Q: What are the two sequences?

A: The target is the epsilon subunit of F0F1 ATP synthase from Gammaproteobacteria: MSARFRMEVYDSRQLACVEEVWQFVGEDASGCFGLMAHHQRFMTVLESGLARFRHGLDDAVADWEYLAFPGALLSFEDNVLRIIARRFWRHADFDQISRILEEQMLRDQQASQQLRLSLAKIEENMMLRIWELKKHQA

The starting minibinder is: MTKKEKKILKRLKKRAKELLKEIDKIKGTEYNFDRVLPKNATIEQAIQVVELLEMYVPILKKKAKEKKR

Here is the predicted structure of the unmutated complex.
Amino acid sequence: MSARFRMEVYDSRQLACVEEVWQFVGEDASGCFGLMAHHQRFMTVLESGLARFRHGLDDAVADWEYLAFPGALLSFEDNVLRIIARRFWRHADFDQISRILEEQMLRDQQASQQLRLSLAKIEENMMLRIWELKKHQA
Amino acid sequence: MTKKEKKILKRLKKRAKELLKEIDKIKGTEYNFDRVLPKNATIEQAIQVVELLEMYVPILKKKAKEKKR
Repeated sequence: MSARFRMEVYDSRQLACVEEVWQFVGEDASGCFGLMAHHQRFMTVLESGLARFRHGLDDAVADWEYLAFPGALLSFEDNVLRIIARRFWRHADFDQISRILEEQMLRDQQASQQLRLSLAKIEENMMLRIWELKKHQA
Repeated sequence: MTKKEKKILKRLKKRAKELLKEIDKIKGTEYNFDRVLPKNATIEQAIQVVELLEMYVPILKKKAKEKKR
């Protein structure tokens, strides 16, 4: 039985595959959680922020990599972790990925504030975003 | 929350439930909707969840086709 699992990260244009992941750490609305090989099936939504994963077999050589996204859907099943986000960034350097996340959170916060100012705009923007997603899937 | 806001949120929740049901059908699962879209979710959070589910369904359909070959 493998001590590792496969991770697939999708956005609208790309797929990143990581074949050998030892541990993944993320955060949903209930708090911080960790995944290791053969974790039971579940699906959740990750908050806007960082997640991290490592390839290393022991703690003495920490080789963490980081993912940043404005939010994501996470599914773990059959020893495969799938993460779906509108956009994601991947970096080994924590300081670099933290700057990327801060910049993206500010941009997303401004867009979200504009949507709250108009309920009609929220409905319209929802339909346009969904329509654009379906157009790219053709 | 206004009547219009409640109506928009109800529509978003309905769509999210439809998408999760489709995912469950493809995977043979029964995921907890409240984990995917909590009861206290804002309209913005509901929009994001619907968008993410809309992205995931075609990925699953493609993988199901590849598996059948």

Every structure and outcome here comes from prediction, and none is a measurement.

Q: Where does the binder sit?

A: Its two helices and connecting loop lie against the target's strands and a neighboring helical region. Binder L52, L53, M55 and Y56 cover a largely hydrophobic patch that includes target L73, I84 and A85, while loop residues Y31 and V36 rest on target M43. Binder R11, K27, E51 and K63 form salt bridges with target E123, E77, R86 and E8, respectively. Each trial alters the parent, meaning the best design so far.

Q: What happens in the first trial, with R15V and K27P in helix 1?

A: The variant ranks lower and cannot be placed reliably on the target. Binder R15 has no lasting contact in the parent, while K27 bonds to target S75 and E77. Proline cannot make those bonds and may distort the helix, though valine could also contribute.

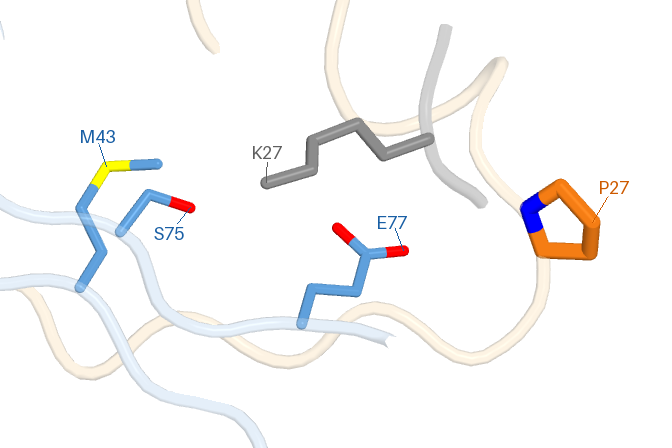
K27P, overlaid on the parent's pose near target M43, S75 and E77, with the old side chain gray, the new one orange and target residues blue. Throughout, dashed lines are the polar contacts of just the one model drawn; the text counts only contacts that most of the models share.

Q: What about Y56L and L60F in helix 2?

A: This pair ranks much higher and becomes the parent. Leucine 56 keeps tyrosine's packing on target L73 and I84 but gives up M43 and the hydrogen bond to S75. Position 60, previously without a steady partner, now lies against target R82. Binder L20 also reaches target M43, while binder K27 loses its bond to S75 and nears R82. A compact side chain at 56 may seat the helices better, but this trial cannot separate the substitutions.

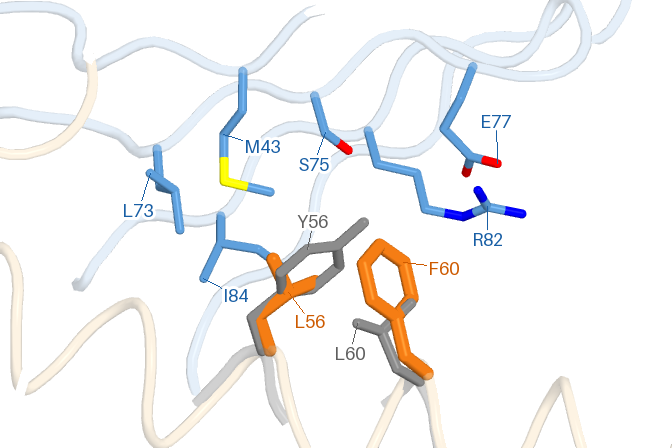
Y56L and L60F among target M43, L73, S75, R82 and I84.

Q: And I23V, in helix 1?

A: It ranks lower. Isoleucine rests against target M43, whereas valine, one carbon smaller, only grazes it. That hydrophobic contact seems to need the extra reach.

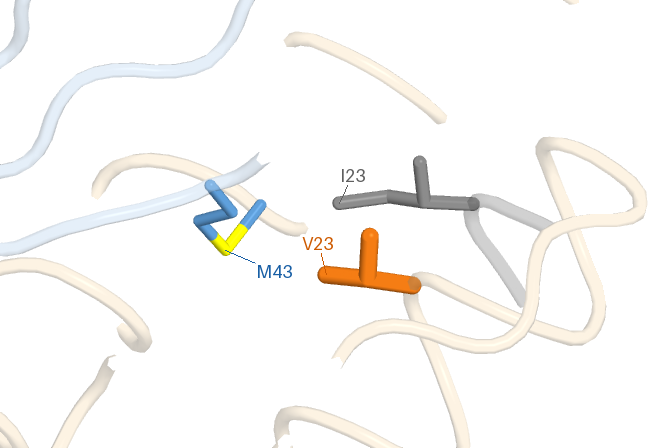
I23V beside target M43.

Q: How do E44S and Q45N fare, early in helix 2?

A: They rank far lower. Binder E44 lies against target S112 and forms a salt bridge with R116; the short, neutral serine merely brushes S112. Position 45 has no stable contact either way, so the lost charge pair is the likelier cause, although it is not isolated.

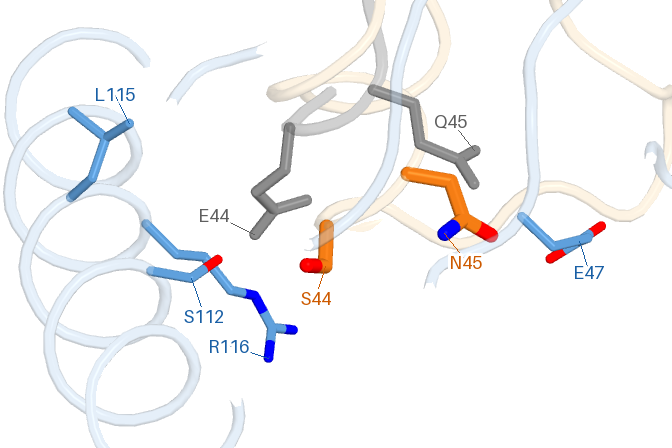
E44S and Q45N near target S112, L115 and R116.

Q: What of R35D in the loop, with L53I in helix 2?

A: The design ranks much lower, with no trustworthy pose. In the parent, binder R35 pairs with target D28 and lies along F42 and T44, so aspartate could turn attraction into repulsion. Isoleucine's branching might also disturb the fit of binder 53 on target L73.

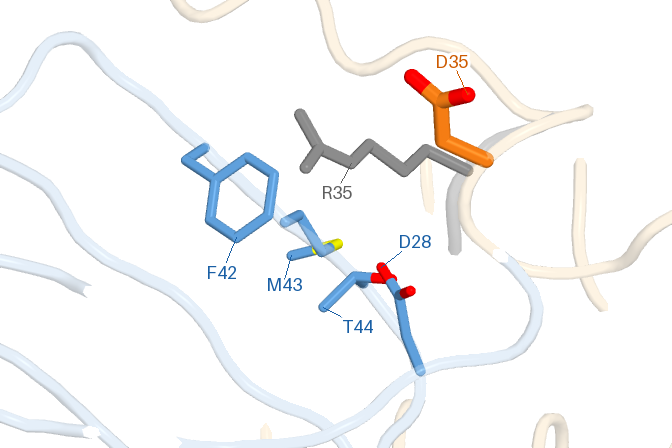
R35D near target D28, F42 and T44.

Q: What does Q48Y do in helix 2?

A: It ranks far below the parent. Glutamine fits against target G71 and R86, while tyrosine retains only R86. The rigid ring may suit this spot less well than a flexible amide.

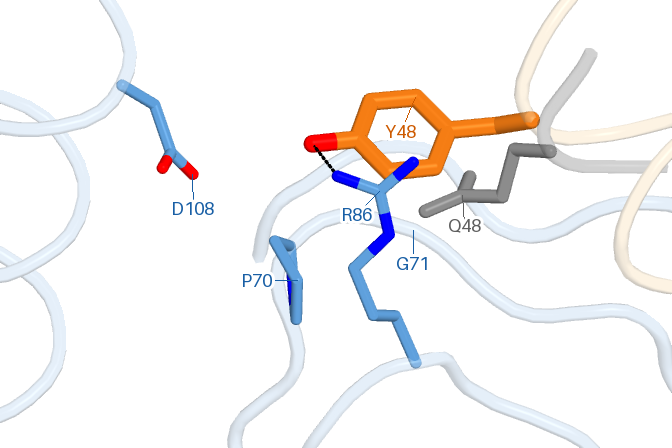
Q48Y near target P70, G71 and R86.

Q: How about G28A in the loop and I43M in helix 2?

A: Together they rank lower. Binder 28 skims target R41 either way, while methionine firms up a faint contact with target L119. Binder I47 also reaches L119, and binder K27 gains a backbone hydrogen bond to R41. These gains do not explain the drop; the loop may prefer glycine's flexibility.

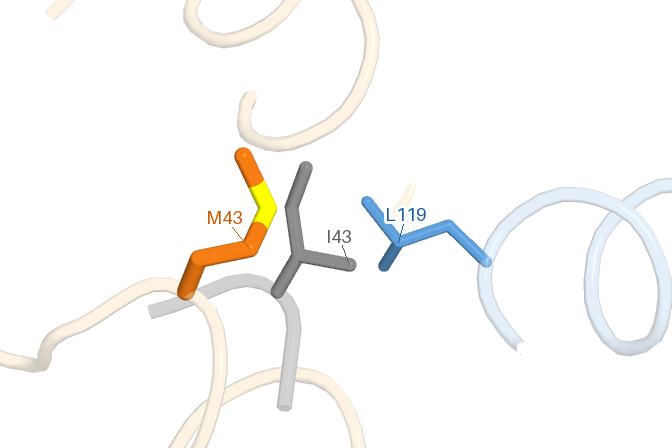
I43M beside target L119.

Q: And K4W in helix 1, with Y31K in the loop?

A: That variant ranks far lower, and its placement is uncertain. Binder K4 hardly meets target E123 in the parent, but Y31 spreads across target R41, F42 and M43. Trading that ring for a positive charge near an arginine is plausibly costly, though the bulky tryptophan may share the blame.

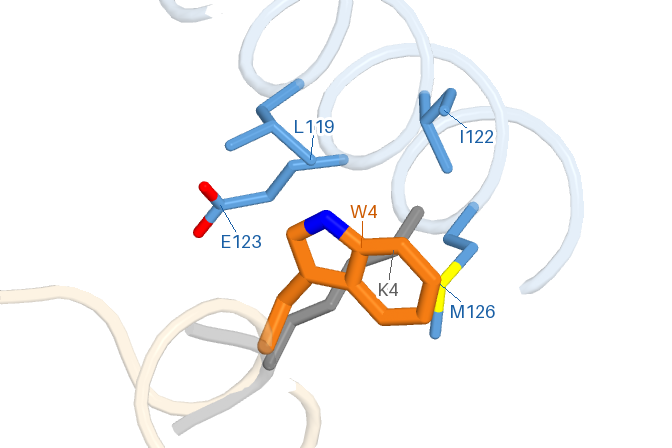
K4W, overlaid on the parent's pose near target L119, I122, E123 and M126.

Q: What comes of L20Y in helix 1 and R35F in the loop?

A: They rank much lower, again without a dependable pose. Tyrosine may crowd the place where binder L20 meets target M43. Phenylalanine at 35, like aspartate earlier, cannot form the salt bridge to target D28, though neither replacement is tested alone.

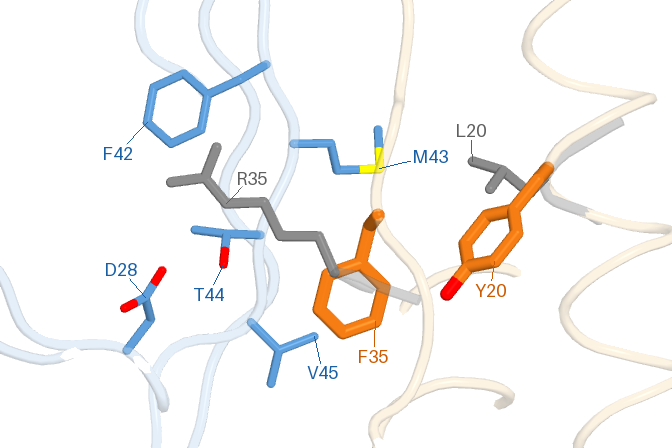
R35F and L20Y, overlaid on the parent's pose near target D28, F42, M43 and T44.

Q: What about K27Q?

A: It ranks higher and is carried forward. Lysine pairs with target E77 but also sits near the positive R82; glutamine only lightly touches E77 and R41. Binder R35 gains a backbone hydrogen bond with target V45, and binder P38 and L52 reach V45 and R86, respectively, while binder L20 leaves M43. Relief of repulsion may outweigh the lost salt bridge, which suggests that proline's earlier problem, if any, is backbone shape.

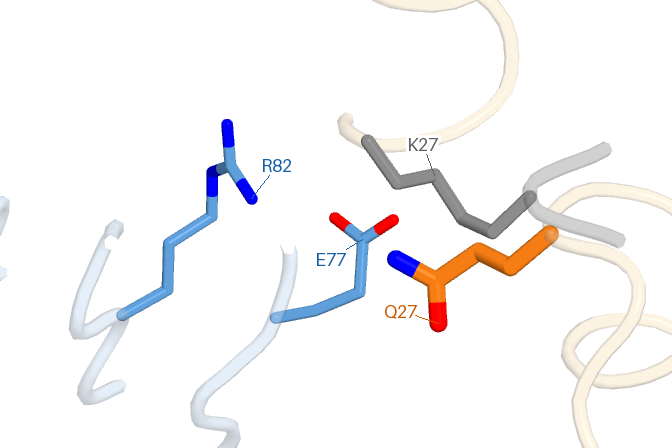
K27Q near target E77 and R82.

Q: How do I23M and K63L do, one in each helix?

A: They rank far lower, and the binder adopts a different pose. Position 23 moves from target M43 to L73. Position 63 loses its salt bridge with target E8 and rests on S12 instead. Either substitution could drive the shift.

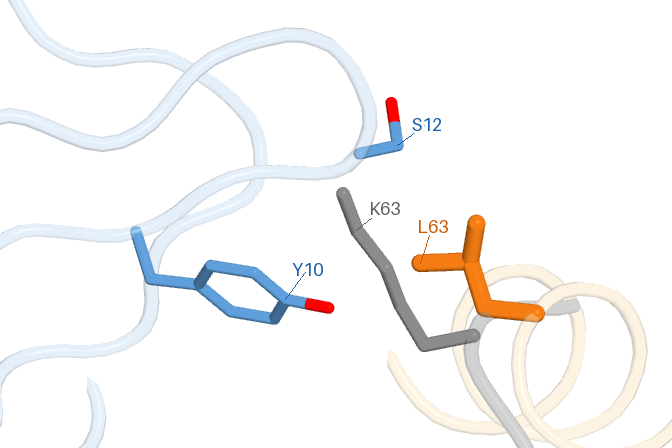
K63L near target Y10 and S12, with the parent laid onto the new pose.

Q: And Q48N with E51R, both in helix 2?

A: The result ranks much lower. Binder Q48 touches target G71 and R86, and E51 forms salt bridges with target R86 and R129; neither replacement holds a contact. Asparagine may be too short, and arginine is probably repelled by the target's arginines.

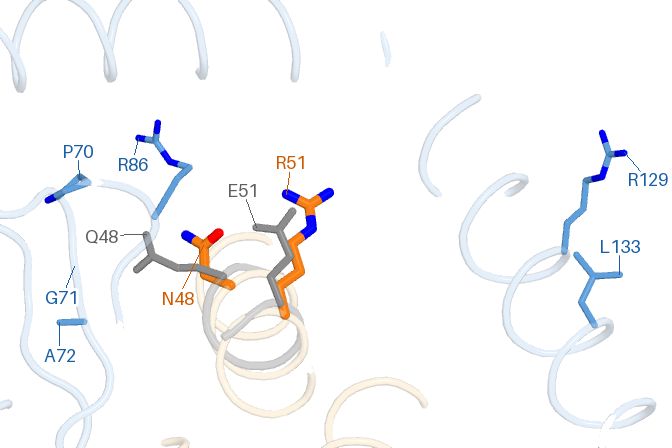
E51R and Q48N near target G71, R86, R129 and L133.

Q: What does Q48Y do on the current parent?

A: It ranks lower here too, though less severely. Tyrosine now keeps both target G71 and R86 and hydrogen-bonds to their backbone. However, binder L52 loses R86 and binder M55 loses target D11, suggesting that the ring is accommodated at its neighbors' expense.

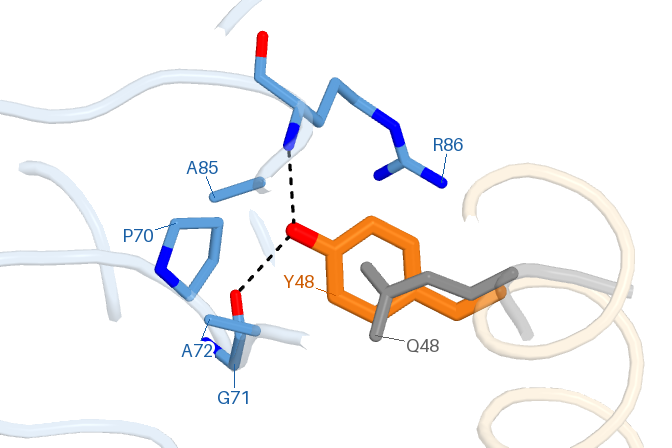
Q48Y near target G71, A72, A85 and R86.

Q: What about K63R?

A: It ranks about level, so the parent stays. Arginine trades lysine's salt bridge to target E8 for bridges to E77 and D78, and remains near target R82. With several acids in reach, either positive side chain seems to find a partner.

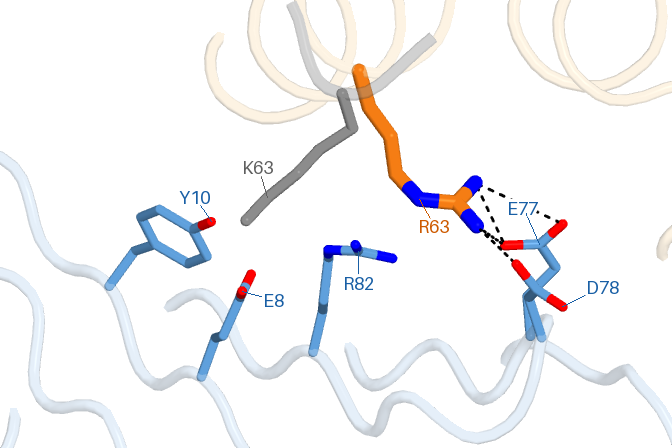
K63R near target E8, E77, D78 and R82.

Q: And L12A in helix 1, with L56Y?

A: The pair ranks lower. Alanine loses leucine's contact with target M126. Tyrosine recovers target M43, L73 and the S75 hydrogen bond, but binder R35 and P38 lose their contacts with target V45. This fits a preference for leucine at 56, although the loss at 12 could account for it.

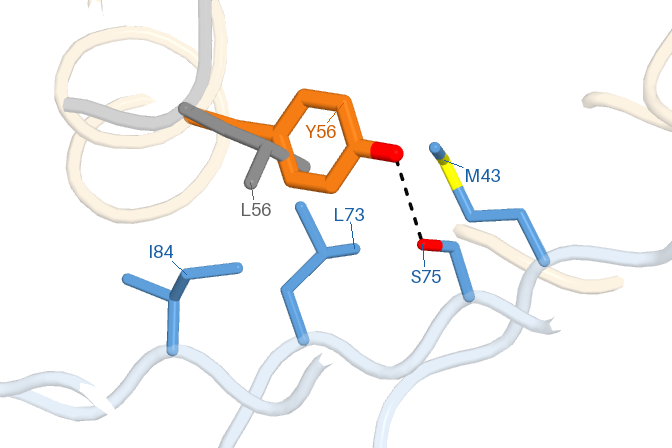
L56Y among target M43, L73, S75 and I84.

Q: What does K68A change, near the binder's C-terminus?

A: The rank is essentially unchanged, and the lysine stays. Neither side chain holds on to the target, so this position seems to matter little to the interface.

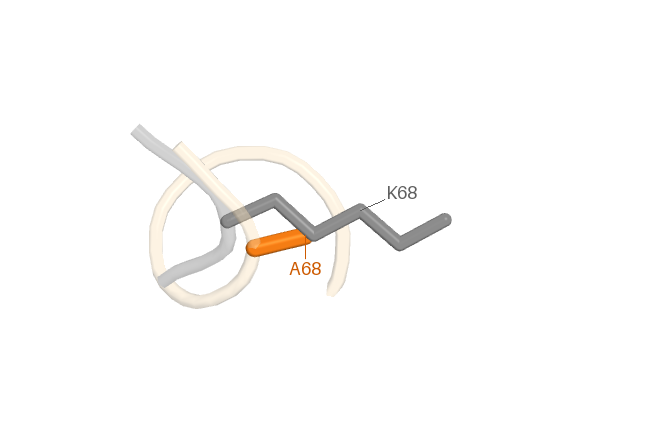
K68A, with the parent laid onto the new pose and no target residue close enough to draw.

Q: How does V36L fare in the loop?

A: It ranks far lower. Valine touches target M43, and leucine extends to T44 and V45 as well. Yet binder R35 and P38 lose their hold on V45, and binder Q48 loses target R86. The larger side chain probably pushes the loop out of position.

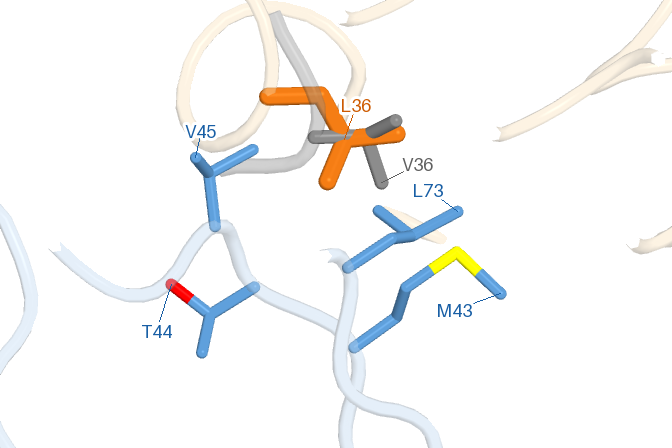
V36L near target M43, T44 and V45.

Q: What about I8L and I59L, one in each helix?

A: They rank alongside the parent and are not kept. Binder 8 exchanges packing on target E123 for a glancing contact with I122, while binder 59 stays on target Y10. Binder M55 loses target D11, but overall these similar shapes appear tolerated.

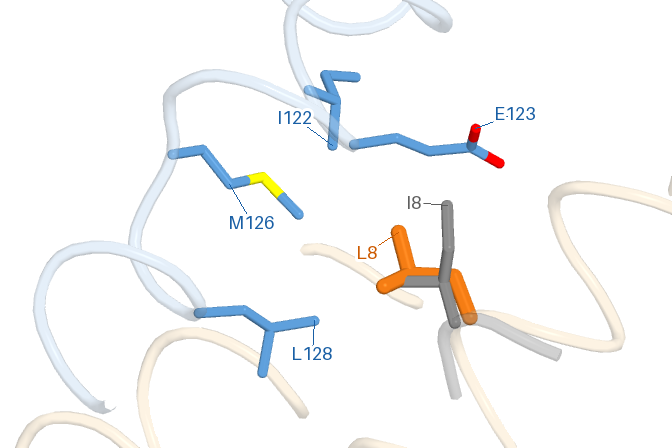
I8L near target I122, E123 and M126.

Q: And I43V with F60L, both in helix 2?

A: This variant ranks higher and takes over as the parent. Binder 43 still only grazes target I122, and leucine 60 rests on target R82 as phenylalanine does. Binder L20 regains target M43, L56 regains L73, and Q27 hydrogen-bonds to target E77, while the loop lets go of target T44 and V45. Smaller side chains may let the helices settle, but neither substitution can take sole credit.

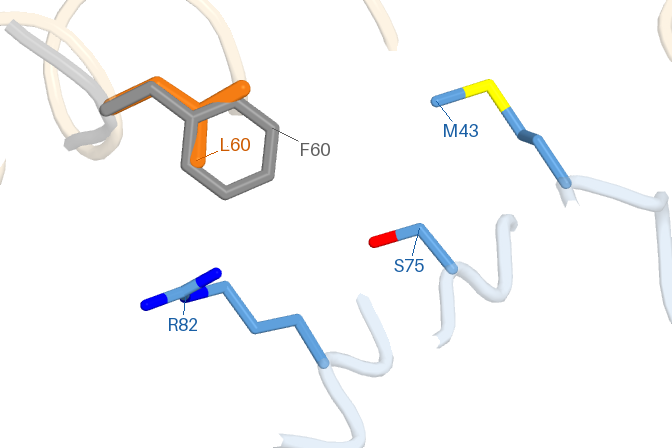
F60L near target M43, S75 and R82.

Q: Which design is best overall?

A: That last one, which ranks far higher than the start and has a confidently predicted interface. It carries K27Q, I43V and Y56L. Position 60 is back to leucine, so the earlier phenylalanine is dispensable here.

Its sequence is: MTKKEKKILKRLKKRAKELLKEIDKIQGTEYNFDRVLPKNATVEQAIQVVELLEMLVPILKKKAKEKKR

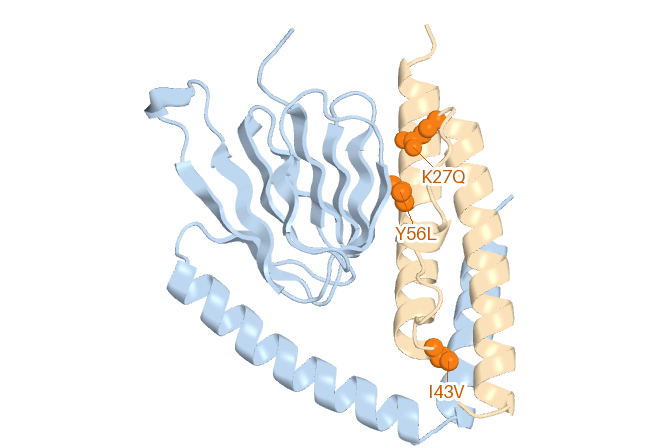
The final complex, with the target pale blue, the binder pale orange and side chains that differ from the start as orange spheres.

Q: What does this target want from a binder?

A: The predictions favor a closely fitted aliphatic center. Binder L52, L53, M55 and L56 cover the patch around target L73 and I84, while binder L20, I23 and V36, with the ring of Y31, gather around target M43. Hydrophobic side chains at binder 12 and 59 meet target M126 and Y10.

Around that center, they favor matched charges: acids at binder 44 and 51 facing the target's arginines, arginine at 35 facing target D28, and lysine or arginine at 63 near the target's acids. Several of these preferences rest on paired substitutions and are less certain. Neutral glutamine suits binder 27, between opposite charges, and also 48, beside target R86.

They disfavor shortening binder I23, enlarging V36, placing tyrosine at 48 and, more tentatively, proline at 27 or reversed charges at 35 and 51. An added contact is no guarantee of better predicted binding, especially when neighboring residues lose theirs.